Redesigning an antibody Fv against a Leptospiraceae thioesterase

The target is a thioesterase from a Leptospiraceae bacterium: MIYYPVEVRFQDLDAFGHVNNAIFLTYCEQARVRYYDSLFPLKSALDFPFLLVHAELDYKKPVTILDQVEVGIGVGRIGGASWDFHYEVRNQKDGFIHCSARTVQAYWDHEKQSTAPIRADLRSALEKGIFKGK

The starting Fv, numbered sequentially along each chain: VH: QVQLVQSGAEVKKPGSSVKVSCKASGGTSFYDYSSWVRQAPGQGLEWMGRIGTDSGNTNYAQKFQGRVTITADKSTSTAYMELSSLRSEDTAVYYCARDRIGFLSSFLFFFMDVWGQGTAVTVSS VL: DIQMTQSPSSLSASVGDRVTITCRASQSILNYLSWYQQKPGKAPKLLIYAASRLQSGVPSRFSGSGSGTDFTLTITSLQPEDFATYYCQQTLEEPFTFGQGTKVEIK

Predicted complex (target, then binder):
């Protein structure tokens, strides 16, 4: 997996001082964009071609403002027009996993305004990024 | 939480170079981009360029292409902007900013949410 | 490059006034616009992103509107701490250009 740091913001917290469960999806989304940008530099906000079509999360331990966390992202199954990402929101200090997740994304063709087969250069990069995770 | 602390003011002669540092602190490492903006005395803000702090990818405004170099050192959480062939019109306050990737209803946004304190650079003979 | 033009270049207002600042892009930038406040000797502070979204900690008297090429920053009841220079910035594509600024001064 490739790991990206996460800033836990005060506005991410619920009344108990814990990161809201829905915000973990935001951390995953940030990781997807950082992953793509590292391979294909974003010069425009419209260059990002991922359409999220499915998400599932497993919440293991709350995250607080005092925690230093990062999101790991790795590639799972790759289909014709869609693929899996797997994620871990882990504590930077001890590696404890606060949340694990899986998303399915479809390749979005901005010119056609529709899903399309995965662009060949992106497919090649995704194939190199496959991880043997749980 | 995150603070960006820049190096101190500098006085430079025409034709020389200046290198400004920008260190991220506050218990977090680098985020998405380090962006650089300058402001001449009594003038507006001018975007110079940015670096992807993880990727090392750079882009510069055409006005500065060939004179500006932006670098990042992830191990020290420090970005640098170097401007060469200085002229009097390069006299300005130079800011670094954390430029972040965010989302609104699945739309990607870039926004500069944390700024350094600024570094005054004076170019005089 | 996308050019950003602010209007007016400066204005005078009293505490309690409603202030409106406009920003025009040379081509459509959808809603990819940010507004900043800058006080003398200080770094700019992000007020609004995505044309209309308030940054955390920004008072609700600030609001943004517009899309495409024409954008507005509104302060509904000007406070003493709001006398500053305001900048718009397009955030659609590099280079992420700024408007020339609008100085809001006490009348």
């Amino acid at each position: 997996m490739i790991y990206y740091p996460v800033e836990v913001r005060f506005q991410d917290l619920d009344a108990f001082g814990h990161v809201n469960n829905a915000i973990f999806l935001t951390y995953c989304e940030q990781a997807r964009v950082r992953y793509y940008d590292s391979l294909f530099p974003l010069k425009s906000a419209l260059d990002f071609p991922f359409l999220l079509v499915h998400a599932e999360l497993d919440y293991k331990k709350p995250v607080t403002i005092l925690d230093q966390v990062e999101v790991g992202i790795g590639v799972g199954r790759i289909g014709g027009a869609s693929w899996d990402f797997h994620y871990e929101v882990r504590n930077q200090k001890d590696g404890f996993i606060h949340c694990s997740a899986r998303t399915v994304q479809a390749y979005w063709d901005h010119e056609k305004q529709s899903t399309a087969p995965i662009r060949a250069d992106l497919r090649s990069a995704l194939e190199k990024g496959i991880f043997k995770g749980k | 939480q995150v603070q960006l602390v820049q190096s101190g003011a500098e006085v430079k002669k025409p034709g020389s170079s200046v290198k400004v540092s920008c260190k991220a602190s506050g218990g977090t490492s680098f985020y998405d981009y380090s962006s650089w903006v300058r402001q001449a005395p009594g003038q507006g803000l001018e975007w110079m360029g940015r670096i992807g702090t993880d990727s090392g990818n750079t882009n510069y405004a055409q006005k500065f292409q060939g004179r500006v170099t932006i670098t990042a050192d992830k191990s020290t959480s420090t970005a640098y902007m170097e401007l060469s062939s200085l002229r009097s019109e390069d006299t300005a306050v130079y800011y670094c900013a954390r430029d972040r990737i965010g989302f609104l209803s699945s739309f990607l946004f870039f926004f500069m949410d944390v700024w350094g304190q600024g570094t005054a650079v004076t170019v005089s003979s | 490059d996308i050019q950003m033009t602010q209007s007016p270049s400066s204005l005078s207002a009293s505490v309690g006034d409603r202030v409106t600042i406009t920003c025009r892009a040379s081509q459509s930038i959808l809603n990819y616009l940010s507004w900043y406040q800058q006080k003398p000797g200080k770094a700019p502070k992000l007020l609004i992103y995505a044309a209309s979204r308030l940054q955390s900690g920004v008072p609700s008297r600030f609001s943004g509107s517009g899309s495409g090429t024409d954008f507005t920053l509104t302060i509904t009841s000007l406070q003493p701490e709001d006398f500053a220079t305001y900048y718009c910035q397009q955030t659609l594509e590099e280079p992420f250009t700024f408007g020339q600024g609008t100085k809001v001064e006490i009348k």

All structures and binding effects here are computed predictions, and none has been measured.

1. The first variant is light-chain Y32G/F96L. Y32 rests against target A45 and L46, while F96 grazes target K43. The pair is predicted to lower affinity, so the starting design stays. Neither replacement keeps a steady contact, and light-chain L92 loses its backbone hydrogen bond to target S44. Removing the tyrosine ring probably leaves a hydrophobic patch uncovered, though F96L may contribute.

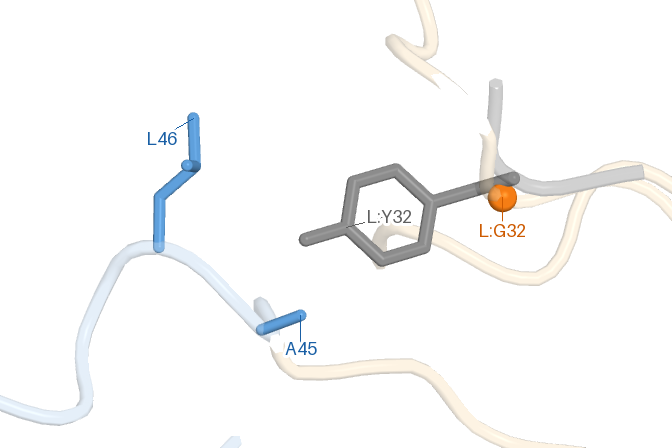
Light-chain Y32G beside target A45 and L46, with the old side chain gray, the new one orange and target residues blue. The close-ups each come from a single predicted structure, whose polar contacts are dashed; a bond that most other predictions lack is treated as absent in the text.

2. Heavy-chain G52S comes with light-chain E94Q. G52 has no steady contact, and E94 lies against target K43, sharing a backbone hydrogen bond with it. Predicted engagement improves, making this the best design so far. S52 just reaches target D37, and Q94 keeps the glutamate's contacts, which evidently need no negative charge. These small differences don't explain the gain.

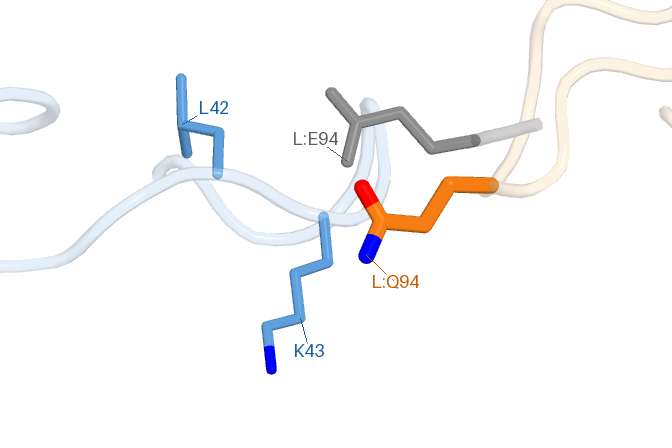
Light-chain E94Q beside target L42 and K43.

3. Heavy-chain N57V and light-chain E93Y replace residues that touch target P41 and S44, respectively. Per the model, they probably impair recognition, and both are dropped. The new side chains keep the same partners, but contacts shift elsewhere. Light-chain L92 loses its backbone bond to target A45, and heavy-chain F103 trades target F48 for Q30. The cost may lie in this rearrangement.

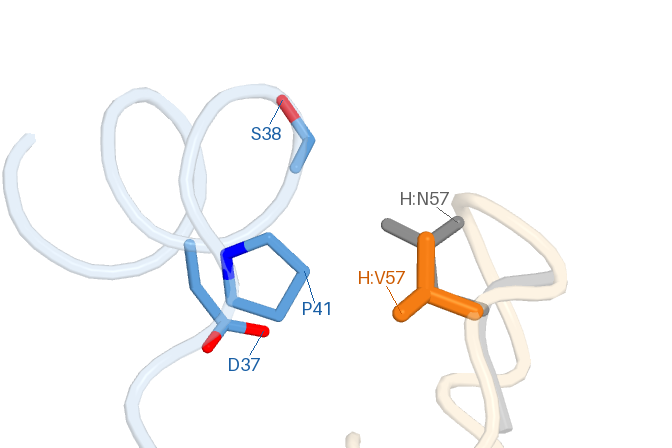
Heavy-chain N57V near target D37, S38 and P41.

4. Heavy-chain Y33L is paired with light-chain L92E. Y33 hydrogen-bonds to target D37, while L92 leans on target L46 and bonds through its backbone to target S44 and A45. Predicted binding falls sharply, and the variant is discarded. The model cannot place the antibody reliably, so there are no new contacts to read. A charge against hydrophobic L46 is a plausible cause, as is losing the ring beside D37.

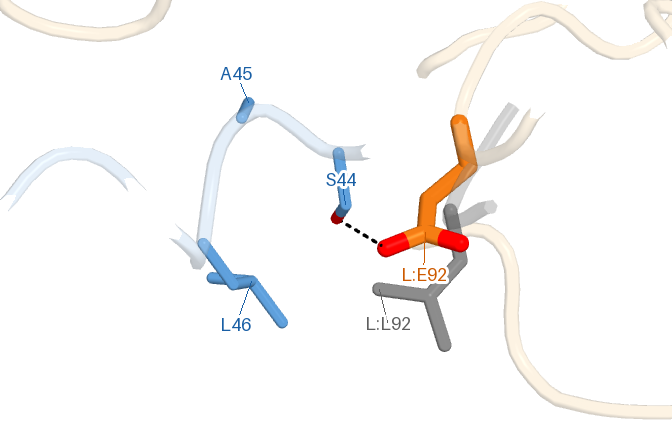
Light-chain L92E beside target S44, A45 and L46.

5. Next is heavy-chain S55Y/L108P. S55 touches target S38, and L108 nestles among target V33, A45 and F48. The computed verdict is much worse binding, so neither is kept. Again no dependable complex emerges. Proline could distort CDR-H3 at a hydrophobic contact, or tyrosine could be too bulky for the serine's place.

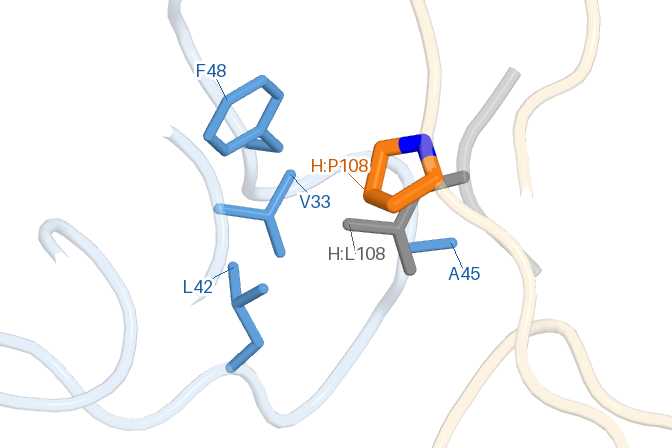
Heavy-chain L108P among target V33, L42, A45 and F48.

6. Heavy-chain Y33F/R100Y alters the tyrosine bonded to target D37 and an arginine that forms a salt bridge with target E7. In predicted binding, this improves on the best design so far and replaces it. F33 still touches D37 without its hydroxyl. Y100 lies along target R9 and hydrogen-bonds to both R9 and Q30, while heavy-chain I101 gains a backbone bond to target Q30 and contact with R34. A neutral polar ring may suit this arginine-flanked spot better than another positive charge, although the mutations aren't tested separately.

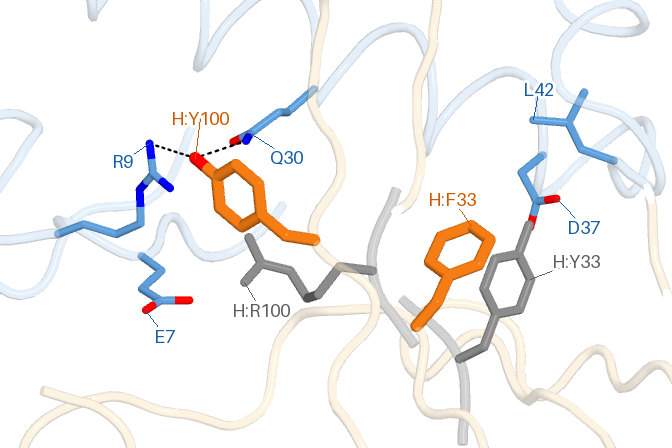
Heavy-chain R100Y and Y33F with target E7, R9, Q30, D37 and L42.

7. Heavy-chain Y100F/S106L changes the tyrosine bonded to target R9 and Q30, plus a serine that skims target E29. The variant is predicted to lower affinity and is set aside. F100 stays against R9 but makes no hydrogen bonds, and L106 only brushes target L51. The missing hydroxyl is the likeliest explanation, with S106L a possible contributor.

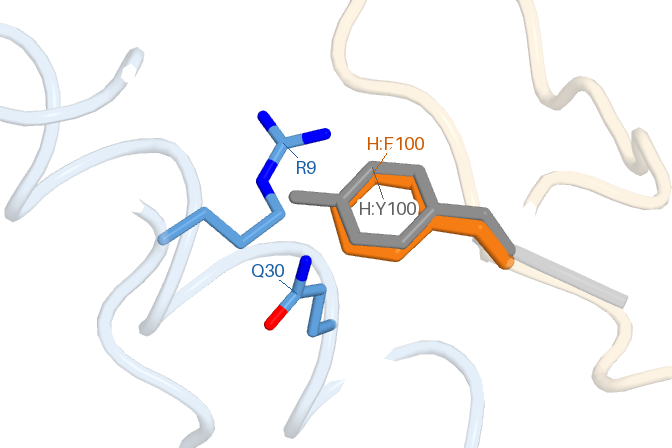
Heavy-chain Y100F beside target R9 and Q30.

8. In heavy-chain S52N/L108V, the old serine lightly touches target D37 and the leucine meets target V33, A45 and F48. Modelled engagement is about the same, so the best design so far stands. N52 hydrogen-bonds to target D37 and S38, and V108 keeps the leucine's partners. A smaller hydrophobic residue seems tolerable here, unless the new bonds are masking a small cost.

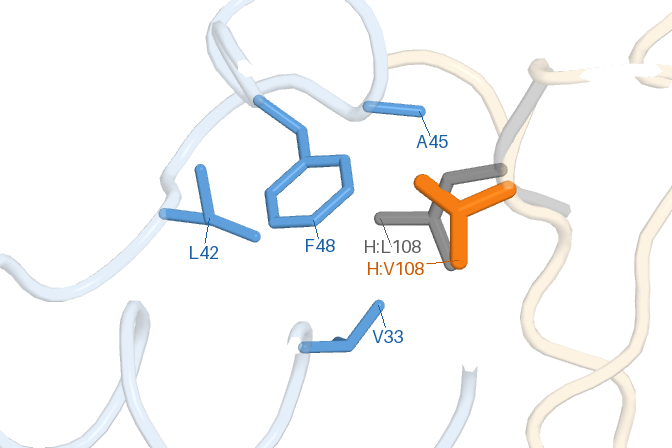
Heavy-chain L108V among target V33, L42, A45 and F48.

9. Heavy-chain S55D joins light-chain L92E. S55 sits against target S38, and L92 holds the target's S44 to L46 stretch. The model suggests badly impaired recognition, and the pair is dropped. No reliable binding arrangement is found. L92E has now fared this way with two different partners, which casts suspicion on it, though an aspartate near target D37 could also be unfavorable.

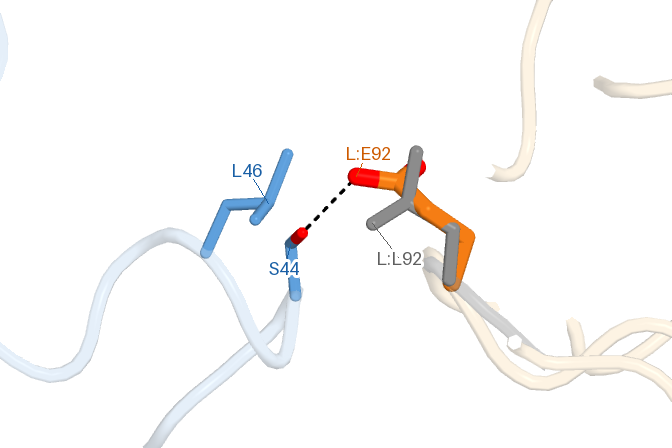
Light-chain L92E beside target S44 and L46.

10. Heavy-chain I101L/L108Q changes two CDR-H3 residues that meet target V33. I101 also touches target Q30 and R34, and L108 reaches target A45 and F48. Predicted binding heads steeply downward, and neither mutation is carried forward. L101 retains only V33, losing the backbone bond to Q30. Q108 hydrogen-bonds to target E29 but lets go of A45. Isoleucine's shape may matter, and a polar amide probably suits the hydrophobic patch poorly.

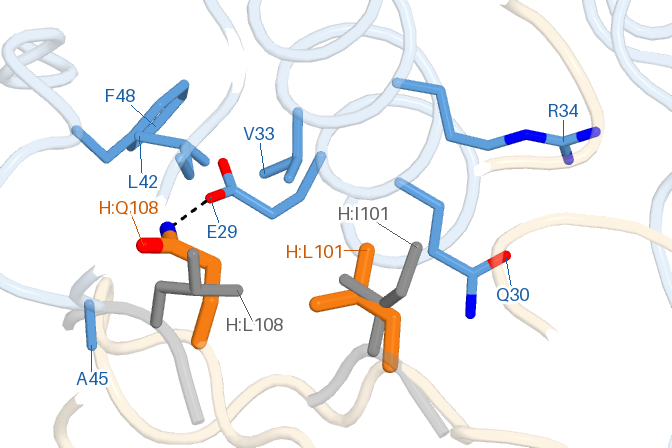
Heavy-chain L108Q and I101L with target E29, Q30, V33, R34, A45 and F48.

11. Heavy-chain T28N/F30V lies in CDR-H1, where T28 touches target E7 and F30 has no steady partner. The computed verdict is improved binding, and this becomes the best design so far. N28 hydrogen-bonds to the backbone of target V6, V30 settles against target P5, and heavy-chain Q1 gains a bond to target Q11. Together, the amide and the smaller hydrophobic residue appear to fit the target's N-terminal stretch better.

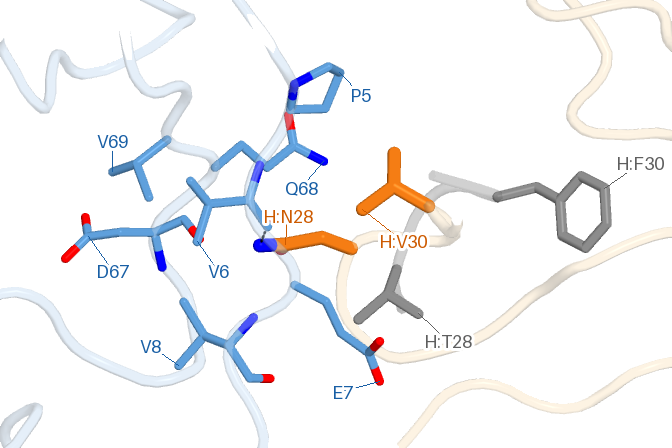
Heavy-chain T28N and F30V near target P5, V6, E7 and V69.

12. In heavy-chain F33K/F103D, the first ring touches target D37 and the second spans target E29, Q30 and V33. Predicted binding takes a step backward, so both phenylalanines stay. K33 forms a salt bridge with D37, but D103 gives up the ring's contacts and merely grazes target T26. Lost packing and an acid near E29 probably outweigh the new charge pair.

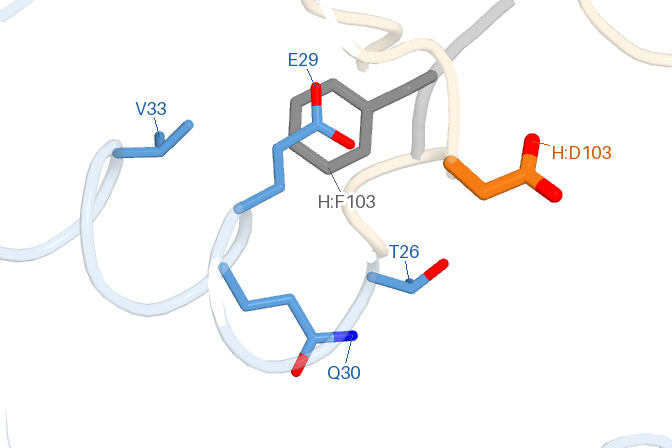
Heavy-chain F103D near target T26, E29, Q30 and V33.

13. Heavy-chain D32P/F107L/F111Y changes an aspartate now resting against target R34 and two phenylalanines with no steady target contact. The trio is predicted to enhance affinity and becomes the best design so far. P32 still touches R34, while L107 and Y111 remain out of contact. Elsewhere, heavy-chain V2 gains a backbone bond to target E7, heavy-chain N28 bonds to target Q92, and heavy-chain V30 reaches target V6. The effect may be indirect, perhaps through proline stiffening CDR-H1.

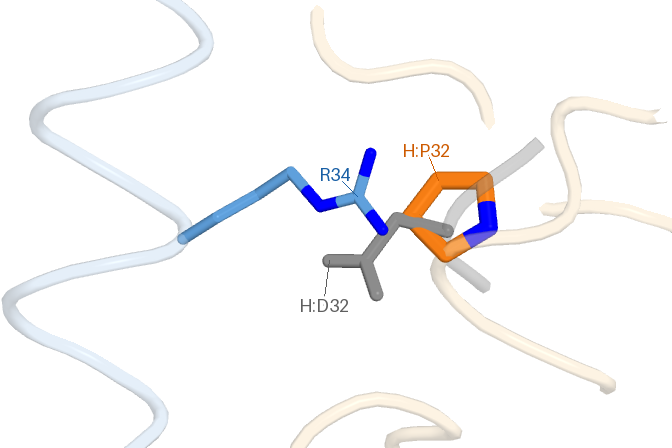
Heavy-chain D32P beside target R34.

14. In heavy-chain N28Y/S52T/S55G, N28 starts out bonded to target Q92 and the backbones of target V6 and V69. S52 skims target D37, and S55 touches target S38. The predicted outcome is a large loss of engagement, and the variant is discarded. Y28 bonds to target Q68 instead, T52 presses against D37, and G55 loses contact. Heavy-chain R50 gains a salt bridge to D37, but this apparently cannot offset the losses, notably the asparagine's network.

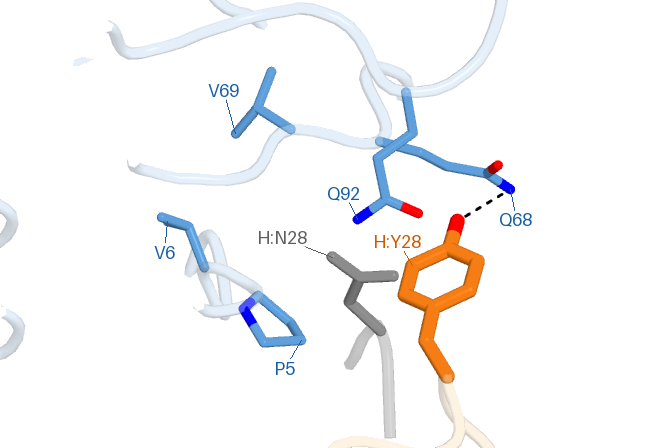
Heavy-chain N28Y near target V6, Q68, V69 and Q92.

15. Heavy-chain N28S/Y100R/I101V changes the asparagine bonded to target V6, V69 and Q92, the tyrosine bonded to target R9 and Q30, and the isoleucine against target Q30, V33 and R34. Per the model, recognition probably suffers greatly, so none is kept. S28 holds only V6, and V101 only V33. R100 regains its salt bridge to target E7 but brings positive charge close to R9. Lost hydrogen bonds, thinner packing and repulsion may all contribute.

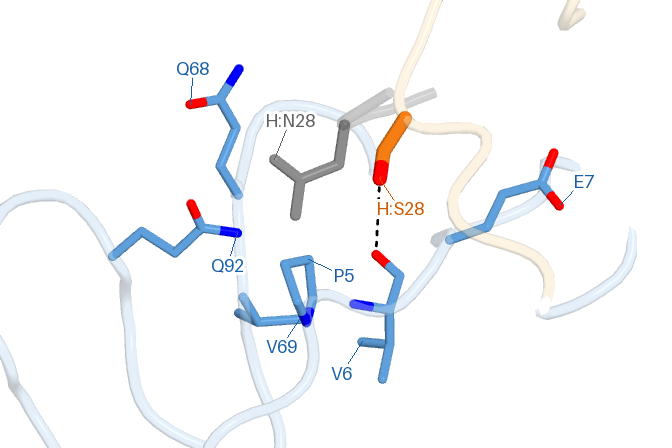
Heavy-chain N28S near target V6, E7, V69 and Q92.

The best design overall is variant 13, carrying heavy-chain T28N/F30V/D32P/Y33F/G52S/R100Y/F107L/F111Y and light-chain E94Q. It is predicted to bind far better than the start, with a confidently modelled interface.

Its sequence: VH: QVQLVQSGAEVKKPGSSVKVSCKASGGNSVYPFSSWVRQAPGQGLEWMGRISTDSGNTNYAQKFQGRVTITADKSTSTAYMELSSLRSEDTAVYYCARDYIGFLSSLLFFYMDVWGQGTAVTVSS VL: DIQMTQSPSSLSASVGDRVTITCRASQSILNYLSWYQQKPGKAPKLLIYAASRLQSGVPSRFSGSGSGTDFTLTITSLQPEDFATYYCQQTLEQPFTFGQGTKVEIK

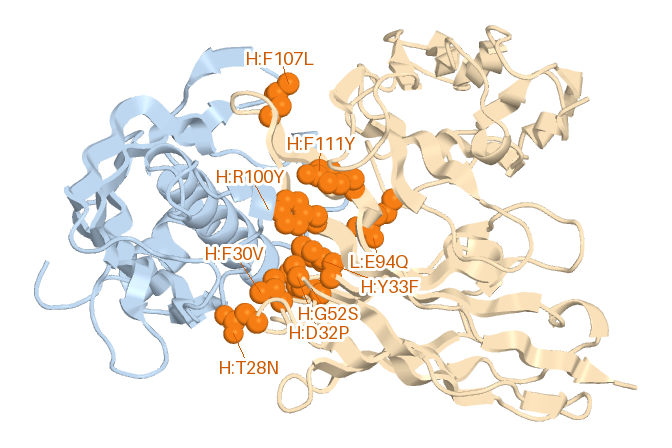
The final complex, with the target pale blue, the binder pale orange and side chains that differ from the start as orange spheres.

So what does this target want? Mutations always came in groups, so single-position preferences are inferences. Around target V33, the predictions favor hydrophobic side chains: heavy-chain I101, F103 and F110, with leucine or valine at 108. Target A45 and L46 are best covered by light-chain Y32 and L92, while the backbones of light-chain 92 and 94 bond to the target's K43 to A45 stretch.

For polar contacts, the predictions favor heavy-chain Y100, whose hydroxyl can reach target R9 and Q30, and heavy-chain N28 against target V6, V69 and Q92, with a compact valine at 30 alongside. A ring at heavy-chain 33 suits target D37 even without a hydroxyl. The final design also has salt bridges from heavy-chain R98 to target E7 and heavy-chain D54 to target R34, though neither binder residue was varied.

The predictions argue against acids at light-chain 92 or heavy-chain 103, proline or glutamine at heavy-chain 108, arginine at heavy-chain 100, and replacing heavy-chain I101 or S55. Above all, they discourage giving up well-fitted packing for a new salt bridge or hydrogen bond.